# Editing a minibinder against ribosomal protein uL30

The target is the bacterial large ribosomal subunit protein uL30.

Target sequence: MADKQVRVTQVKSSIGSKPKAKGTLRALGLGRIGKTHVLPDTRDVRGMINRVPHLIEVEEIVEGQNG

Starting binder: SKKKLKKAFKKLKKILKRVLRLVKKGKLTKKRQKKIFRELKEILKILKDEEGEDYEEFETEGYFKDKNLSEKKRIKFAILEIKEIKKYIEEKVQ

In silico complex, binder last:
């Protein structure tokens, strides 16, 4: 069964961002430019992404067929 | 105070220039990376004290030692981050 995932990559610095935005980046497993993290594509994860869309890039990943 | 921020801005400009020169010459050794990291932490402490900017992402050796990335990418990302910190301070000192 395919699991939906997203890869989030930080592409802009969090310098000058509000504390909540910095906390959201940490919850996504990020914090500095170039960090990347794979997470389940859930409503909670999408909510976090939507708080910091200007700082990250999102790539949708569907695990392939049973390999 | 703007005086402390202007001093931090000037120091950060010198750090960026030195990092770029050392990278171009292939002389950005681990010892020099640690020194640069310490100087950056001093600047970030000034930002915390003067602007309330709590930017903890440089508390590790991470930019110059992140084993999950190639050395070239680690240096590239560190330079991008330094440039963004410089821009932030510049806006504060006008």
């Amino acid at each position: 069964m395919a699991d939906k995932q997203v890869r989030v990559t930080q592409v802009k610095s969090s310098i000058g961002s509000k504390p909540k935005a910095k906390g959201t980046l940490r919850a996504l497993g990020l914090g500095r430019i170039g960090k990347t993290h794979v997470l389940p594509d859930t409503r909670d994860v999408r909510g976090m992404i939507n708080r910091v869309p200007h700082l990250i890039e999102v790539e949708e990943i569907v695990e392939g067929q049973n390999g | 105070s703007k005086k402390k921020l202007k001093k931090a801005f000037k120091k950060l400009k010198k750090i960026l220039k030195r990092v770029l020169r050392l990278v171009k010459k292939g002389k950005l050794t681990k010892k020099r990376q640690k020194k640069i990291f310490r100087e950056l932490k001093e600047i970030l402490k000034i930002l915390k004290d003067e602007e309330g900017e709590d930017y903890e992402e440089f508390e590790t050796e991470g930019y110059f030692k992140d084993k999950n990335l190639s050395e070239k990418k680690r240096i590239k990302f560190a330079i991008l981050e330094i440039k963004e910190i410089k821009k932030y301070i510049e806006e504060k000192v006008q």

All structures and changes in binding described here are computed by a model, not measured in the lab.

## 1. Variant E84A

Q: What does E84A, in the binder's fourth helix, do to the starting design?

A: The model finds it more likely to bind, and it becomes the current lead. The glutamate rests against target S13 and hydrogen-bonds to its backbone, whereas alanine only grazes target S13 and I15. Holding a charged group there may cost more than the hydrogen bond repays.

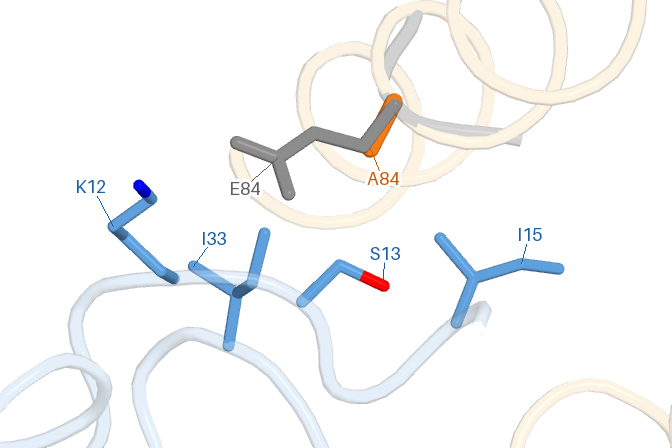
E84A, with the old side chain in gray, the new one in orange, and target K12, S13, I15 and I33 in blue. In every panel, a dashed line is a polar contact in that particular model; the text follows the consensus of the predictions, so the two can differ.

## 2. Variant Y88I

Q: How does Y88I, one turn along the same helix, compare with the current lead?

A: Binding is predicted to be far less likely, so Y88 stays. The tyrosine lies against target I15 and G16, but with isoleucine the model cannot place the binder reliably. A broad ring probably covers this glycine-containing loop better than a short, branched side chain.

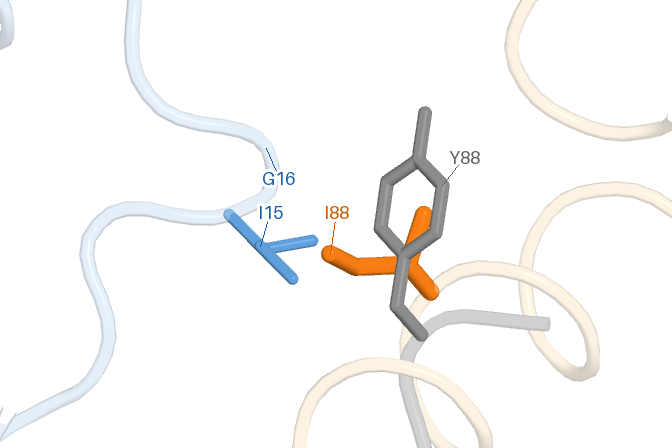
Y88I beside target I15 and G16.

## 3. Variant I46V

Q: What follows from I46V in the binder's second helix?

A: Predicted binding is about the same, and the current lead stands. Neither side chain keeps a contact with the target, which may be why losing a carbon matters little.

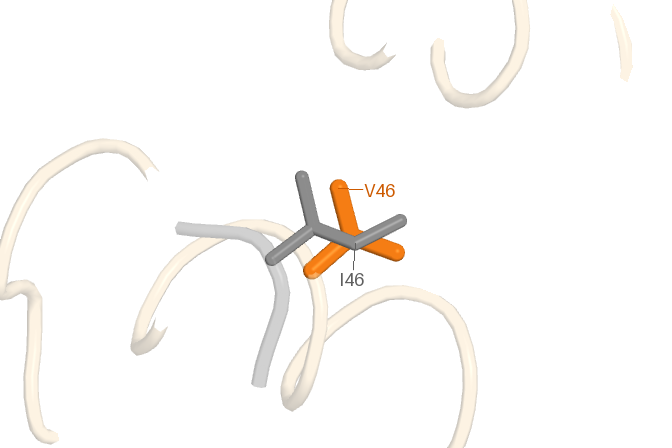
I46V, with no target residue near enough to draw.

## 4. Variant L47V/Y63F/E81D

Q: How does the binder fare with L47V/Y63F/E81D?

A: It is far less likely to bind, by the model, and the edits are dropped. In the current lead, L47 brushes target I15, Y63 leans on target R32, and E81 hydrogen-bonds to target S13 while touching it and I33. The variant has no dependable pose. Each edit is chemically conservative, and their effects cannot be separated.

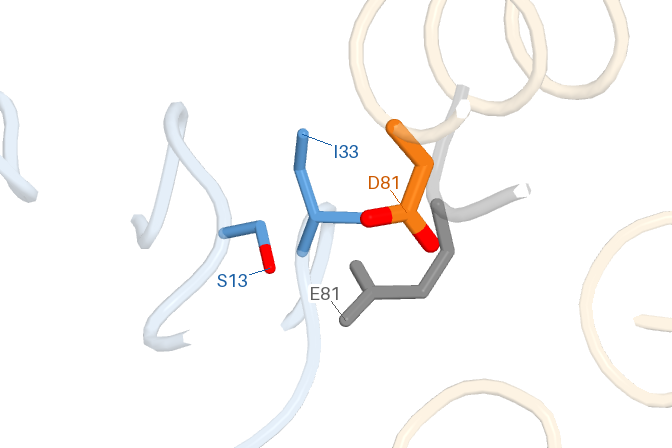
E81D near target S13 and I33.

## 5. Variant E57D

Q: Does E57D, in the binder's third helix, change the prediction?

A: Hardly: the variant is about as likely to bind in the model and is not kept. Both acids sit against target G31, so the shorter one seems to reach far enough.

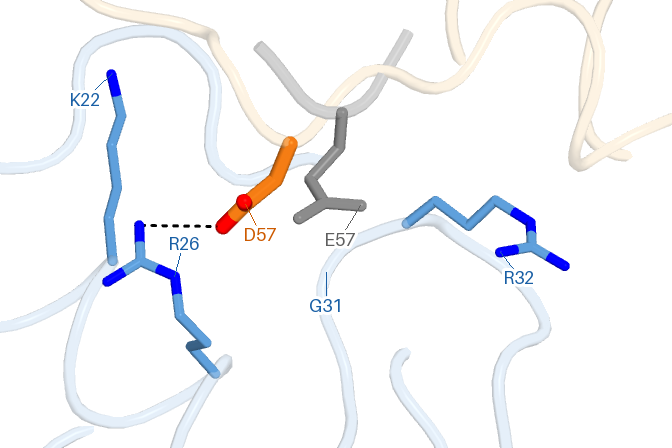
E57D with target K22, R26, G31 and R32.

## 6. Variant L44I

Q: What is the effect of L44I in the binder's second helix?

A: The computed likelihood of binding holds roughly level, leaving the current lead in place. Neither residue steadily touches the target. Elsewhere, binder Y63 gains contact with target I33 and binder E81 stops packing against target S13, changes that may offset each other.

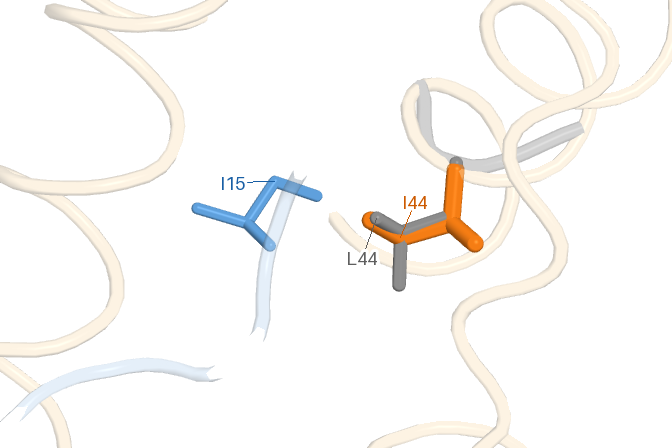
L44I and target I15.

## 7. Variant A84D

Q: What happens when the current lead takes A84D?

A: The model rates it less likely to bind, so alanine stays. Aspartate replaces alanine's light touch on target S13 and I15 with packing against S13 and a hydrogen bond to its backbone. Both acids make this bond and both trail alanine, suggesting that a carboxylate is costly to pull out of water here.

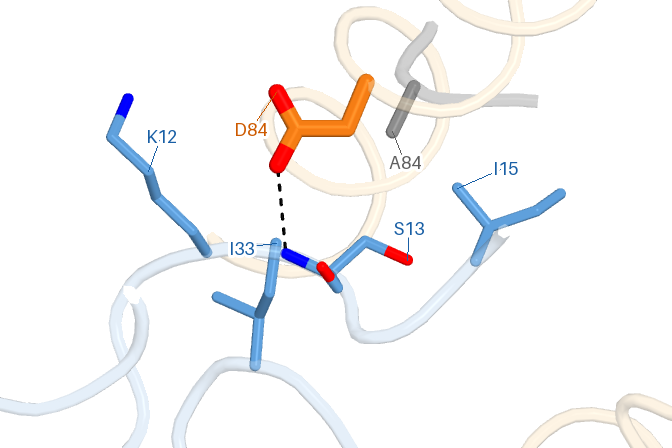
A84D among target K12, S13, I15 and I33.

## 8. Variant K13E/K45R/F58E

Q: Where does K13E/K45R/F58E, spread over the binder's first three helices, leave the design?

A: It is far more likely to bind, according to the model, and becomes the current lead. None of these positions holds a target contact before or after. Elsewhere, binder E59 now meets target G31 and forms a salt bridge with R32, while binder Y63 reaches target I33. Binder E57 leaves target G31, and binder E81 loses its packing on target S13 and I33.

The benefit therefore looks indirect, perhaps through better pairing with the target's arginine, and no single edit can be credited.

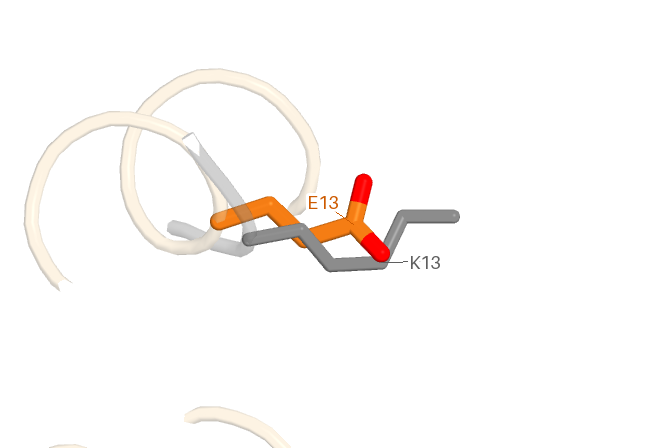
Binder edit K13E, with no target residue within drawing range.

## 9. Variant E81M

Q: How does E81M, in the binder's fourth helix, turn out?

A: Modelled binding becomes far less likely, and E81 is retained. The glutamate hydrogen-bonds to target S13, while the methionine variant finds no convincing placement. Methionine is similar in length but a poor hydrogen-bond partner, so the acidic tip probably matters.

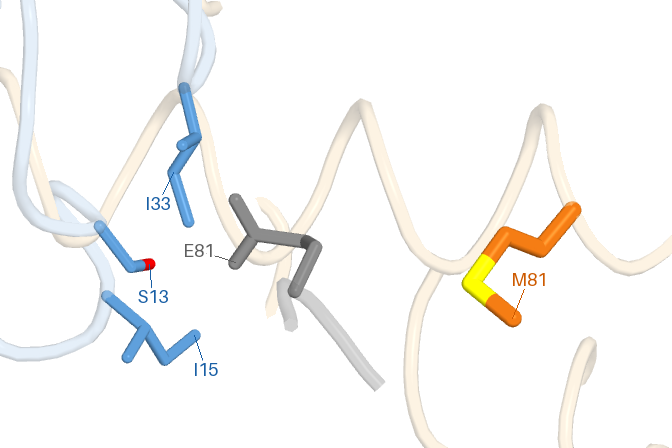
E81M laid onto the earlier design's pose, by target S13, I15 and I33.

## 10. Variant F9K/G62P/A84D

Q: What does the model make of the binder edits F9K/G62P/A84D?

A: It judges binding far less likely, and the set is discarded. Beforehand, F9 has no lasting target contact, G62 skims target R32, and A84 skims target S13 and I15. Afterwards the pose is uncertain. A84D is unfavorable alone, and proline may disrupt the third helix, but each edit's share is unknown.

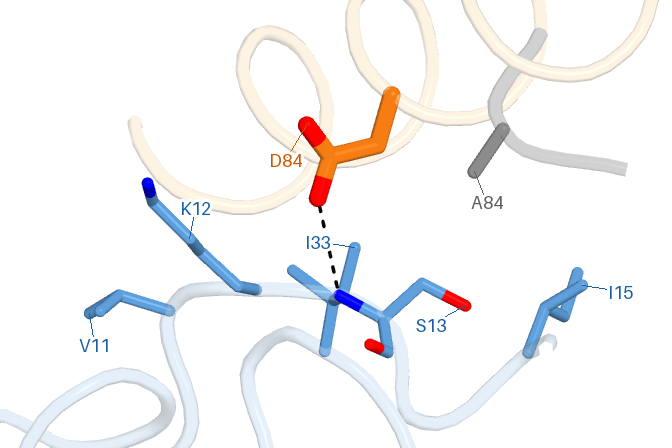
A84D with target V11, K12, S13, I15 and I33.

## 11. Variant E59Q/L69D/F77L

Q: Is the binder more or less likely to bind with E59Q/L69D/F77L?

A: Far less, by the model, so the current lead stays. There, E59 touches target G31 and pairs with R32, loop residue L69 grazes target G34, and F77 covers target I33 and G34. The variant cannot be placed with confidence. Losing the charge at 59 or the ring at 77 could be responsible, as could the new acid at 69.

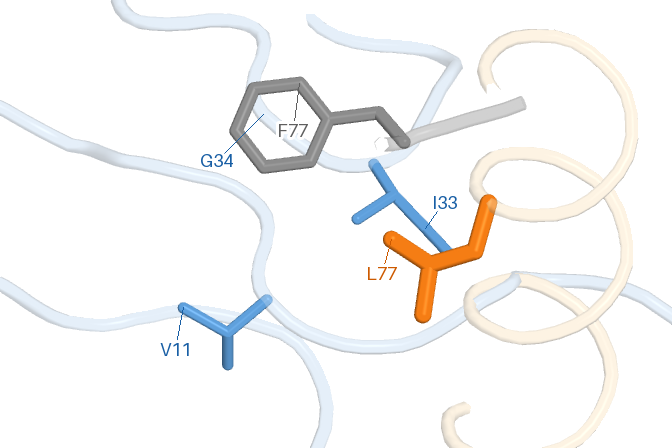
F77L overlaid on the earlier design's pose, near target V11, I33 and G34.

## 12. Variant I43L/G62P/A84D

Q: What comes of I43L/G62P/A84D in the binder?

A: The predicted chance of binding falls sharply, and nothing is carried forward. I43 has no steady partner on the target, while G62 lightly touches target R32, and A84 target S13 and I15. No reliable complex emerges after the edits. The G62P/A84D pair shared with variant 10 is a plausible cause.

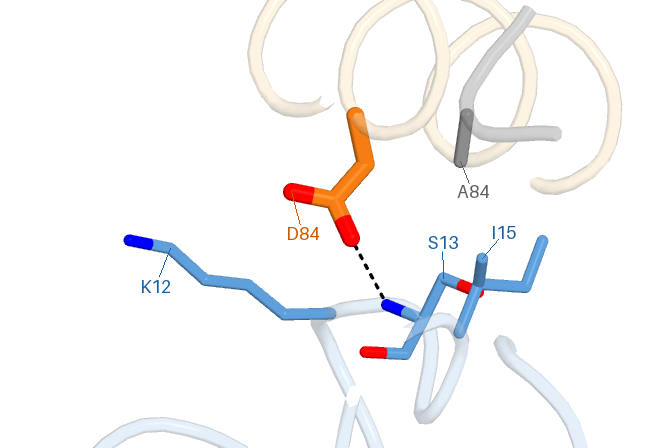
A84D next to target K12, S13 and I15.

## 13. Variant D54S/E56Y/E81D

Q: How does D54S/E56Y/E81D measure up against the current lead?

A: The model considers it far less likely to bind, and it is set aside. In the current lead, D54 brushes target P19 and K22, E56 forms a salt bridge with target R26, and E81 hydrogen-bonds to target S13. The variant's pose is unresolved. Removing loop acids near basic target residues may hurt, as may shortening residue 81, an edit shared with variant 4.

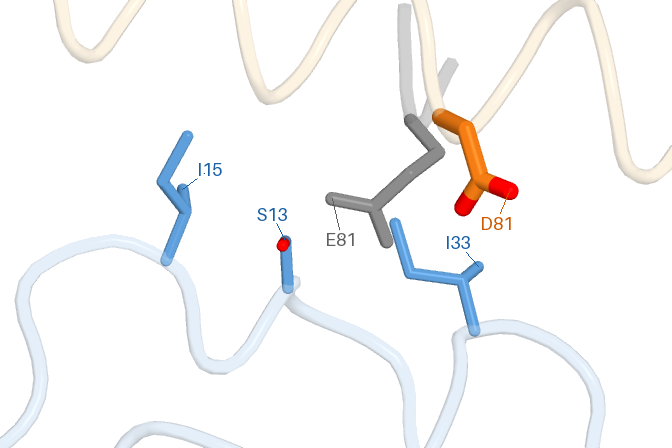
E81D alongside target S13, I15 and I33.

## 14. Variant E53S/D66Q/L80Y

Q: What does E53S/D66Q/L80Y do to the binder?

A: It makes binding far less likely in the model and is not adopted. Before the edits, E53 touches target I15, hydrogen-bonds to the G16 backbone and pairs with K22. Binder D66 pairs with target R32, and L80 rests on target I33. The variant yields no trustworthy pose, possibly through lost salt bridges or crowding by tyrosine.

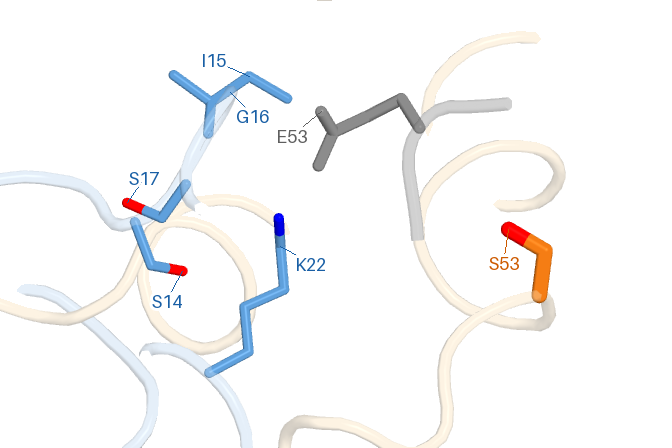
E53S placed on the earlier design's pose, with target S14, I15, G16, S17 and K22.

## 15. Variant E53H/E59L/Y88W

Q: What is predicted for the binder edits E53H/E59L/Y88W?

A: Binding is expected to be far less likely, so the current lead remains. H53 merely touches target K22, giving up the glutamate's salt bridge and its hold on target I15 and G16. L59 loses target G31 and R32, though W88 still covers target I15 and G16.

The pose shifts: binder E51 takes over the bonds to target G16 and K22, binder Y55 hydrogen-bonds to K22, and binder E56 parts from target R26. The replacement contacts apparently do not compensate.

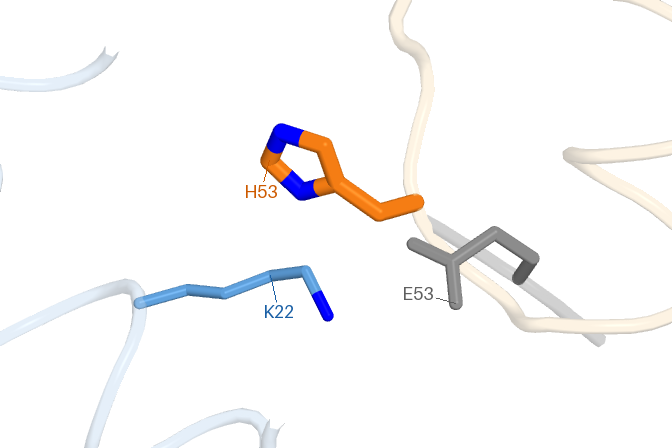
E53H and target K22, with the old binder laid onto the new pose.

## 16. Variant Y88Q

Q: How does the binder respond to Y88Q?

A: Its computed likelihood of binding drops steeply, and tyrosine is kept. The ring's contact with target I15 and G16 gives way to an uncertain pose. Neither polar glutamine nor nonpolar isoleucine substitutes, which points to a need for a large, flat surface.

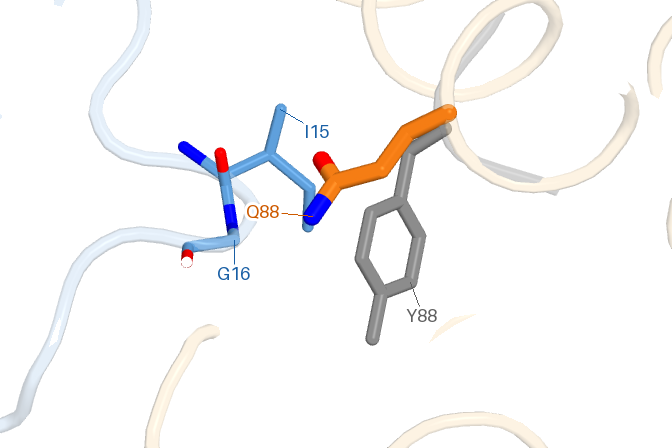
Y88Q superimposed on the earlier design's pose, beside target I15 and G16.

## 17. Variant T60L/K65T/K86R

Q: What results from T60L/K65T/K86R in the binder's third and fourth helices?

A: This variant is more likely to bind, by the model, and becomes the current lead. None of the old or new side chains steadily touches the target, so the contacts do not explain the gain.

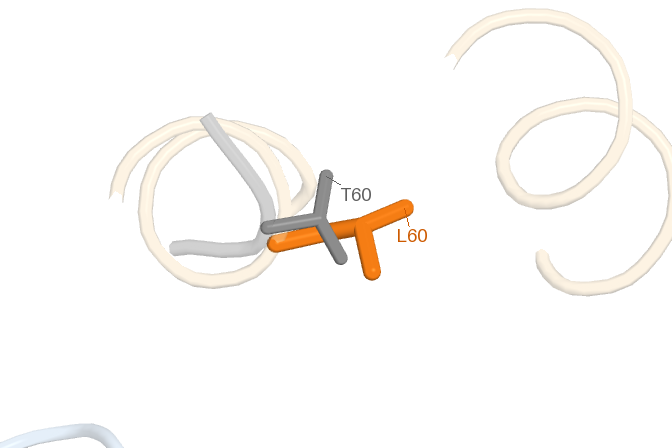
T60L, with no target residue close enough to show.

## 18. Variant E53L/L80F/A84V

Q: How does the current lead fare with E53L/L80F/A84V?

A: The model finds binding far less likely, and the edits are dropped. L53 only grazes target I15 and K22, losing the K22 salt bridge and the hydrogen bond to target G16. F80 keeps leucine's contact with target I33, and V84 sits more firmly than alanine against target S13 and I15.

Binder D54 gains a backbone hydrogen bond to target K22 and binder E59 a salt bridge with target K35, while binder Y88 slips off target G16. Losing E53 is a plausible cause, though it is not isolated.

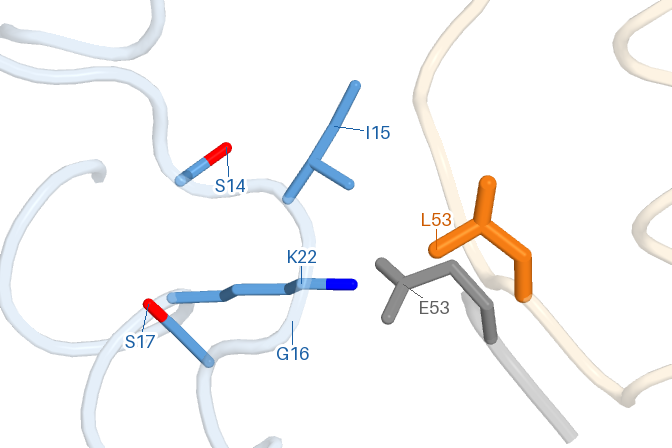
E53L near target S14, I15, G16, S17 and K22.

## The final design and what the target wants

The best design is variant 17, carrying K13E/K45R/F58E/T60L/K65T/E84A/K86R. By the model, it is far more likely to bind than the starting design, and its interface is confidently predicted.

Final binder: SKKKLKKAFKKLEKILKRVLRLVKKGKLTKKRQKKIFRELKEILRILKDEEGEDYEEEELEGYFTDKNLSEKKRIKFAILEIKAIRKYIEEKVQ

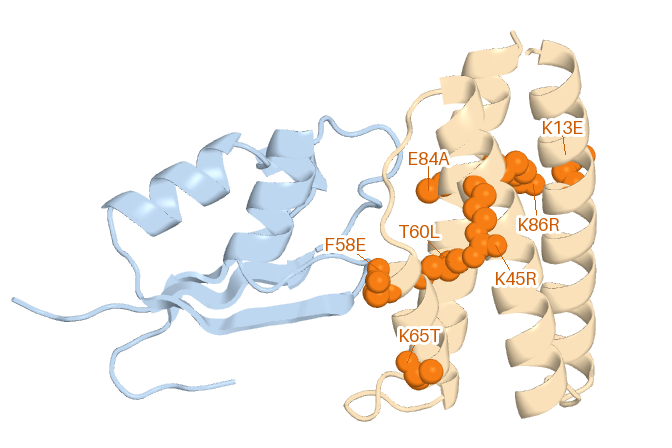
The final complex, with the target in pale blue, the binder in pale orange and side chains that differ from the start as orange spheres.

The predictions favor aromatic and nonpolar cover for two target loops: binder Y55, I85 and Y88 over target I15, and binder Y63, F77 and L80 over target I33. Around these, they favor acids facing basic target residues, with binder E53 at K22, E56 at R26, and E59 and D66 at R32.

Single edits give the clearest guidance: keep the binder's ring at 88, keep E81 for its hydrogen bond to target S13, and prefer alanine to an acid at 84. Combined edits suggest, less directly, avoiding proline at 62 and the loss of salt-bridging acids. Positions outside the interface also deserve attention, since edits there can improve predicted binding without touching the target.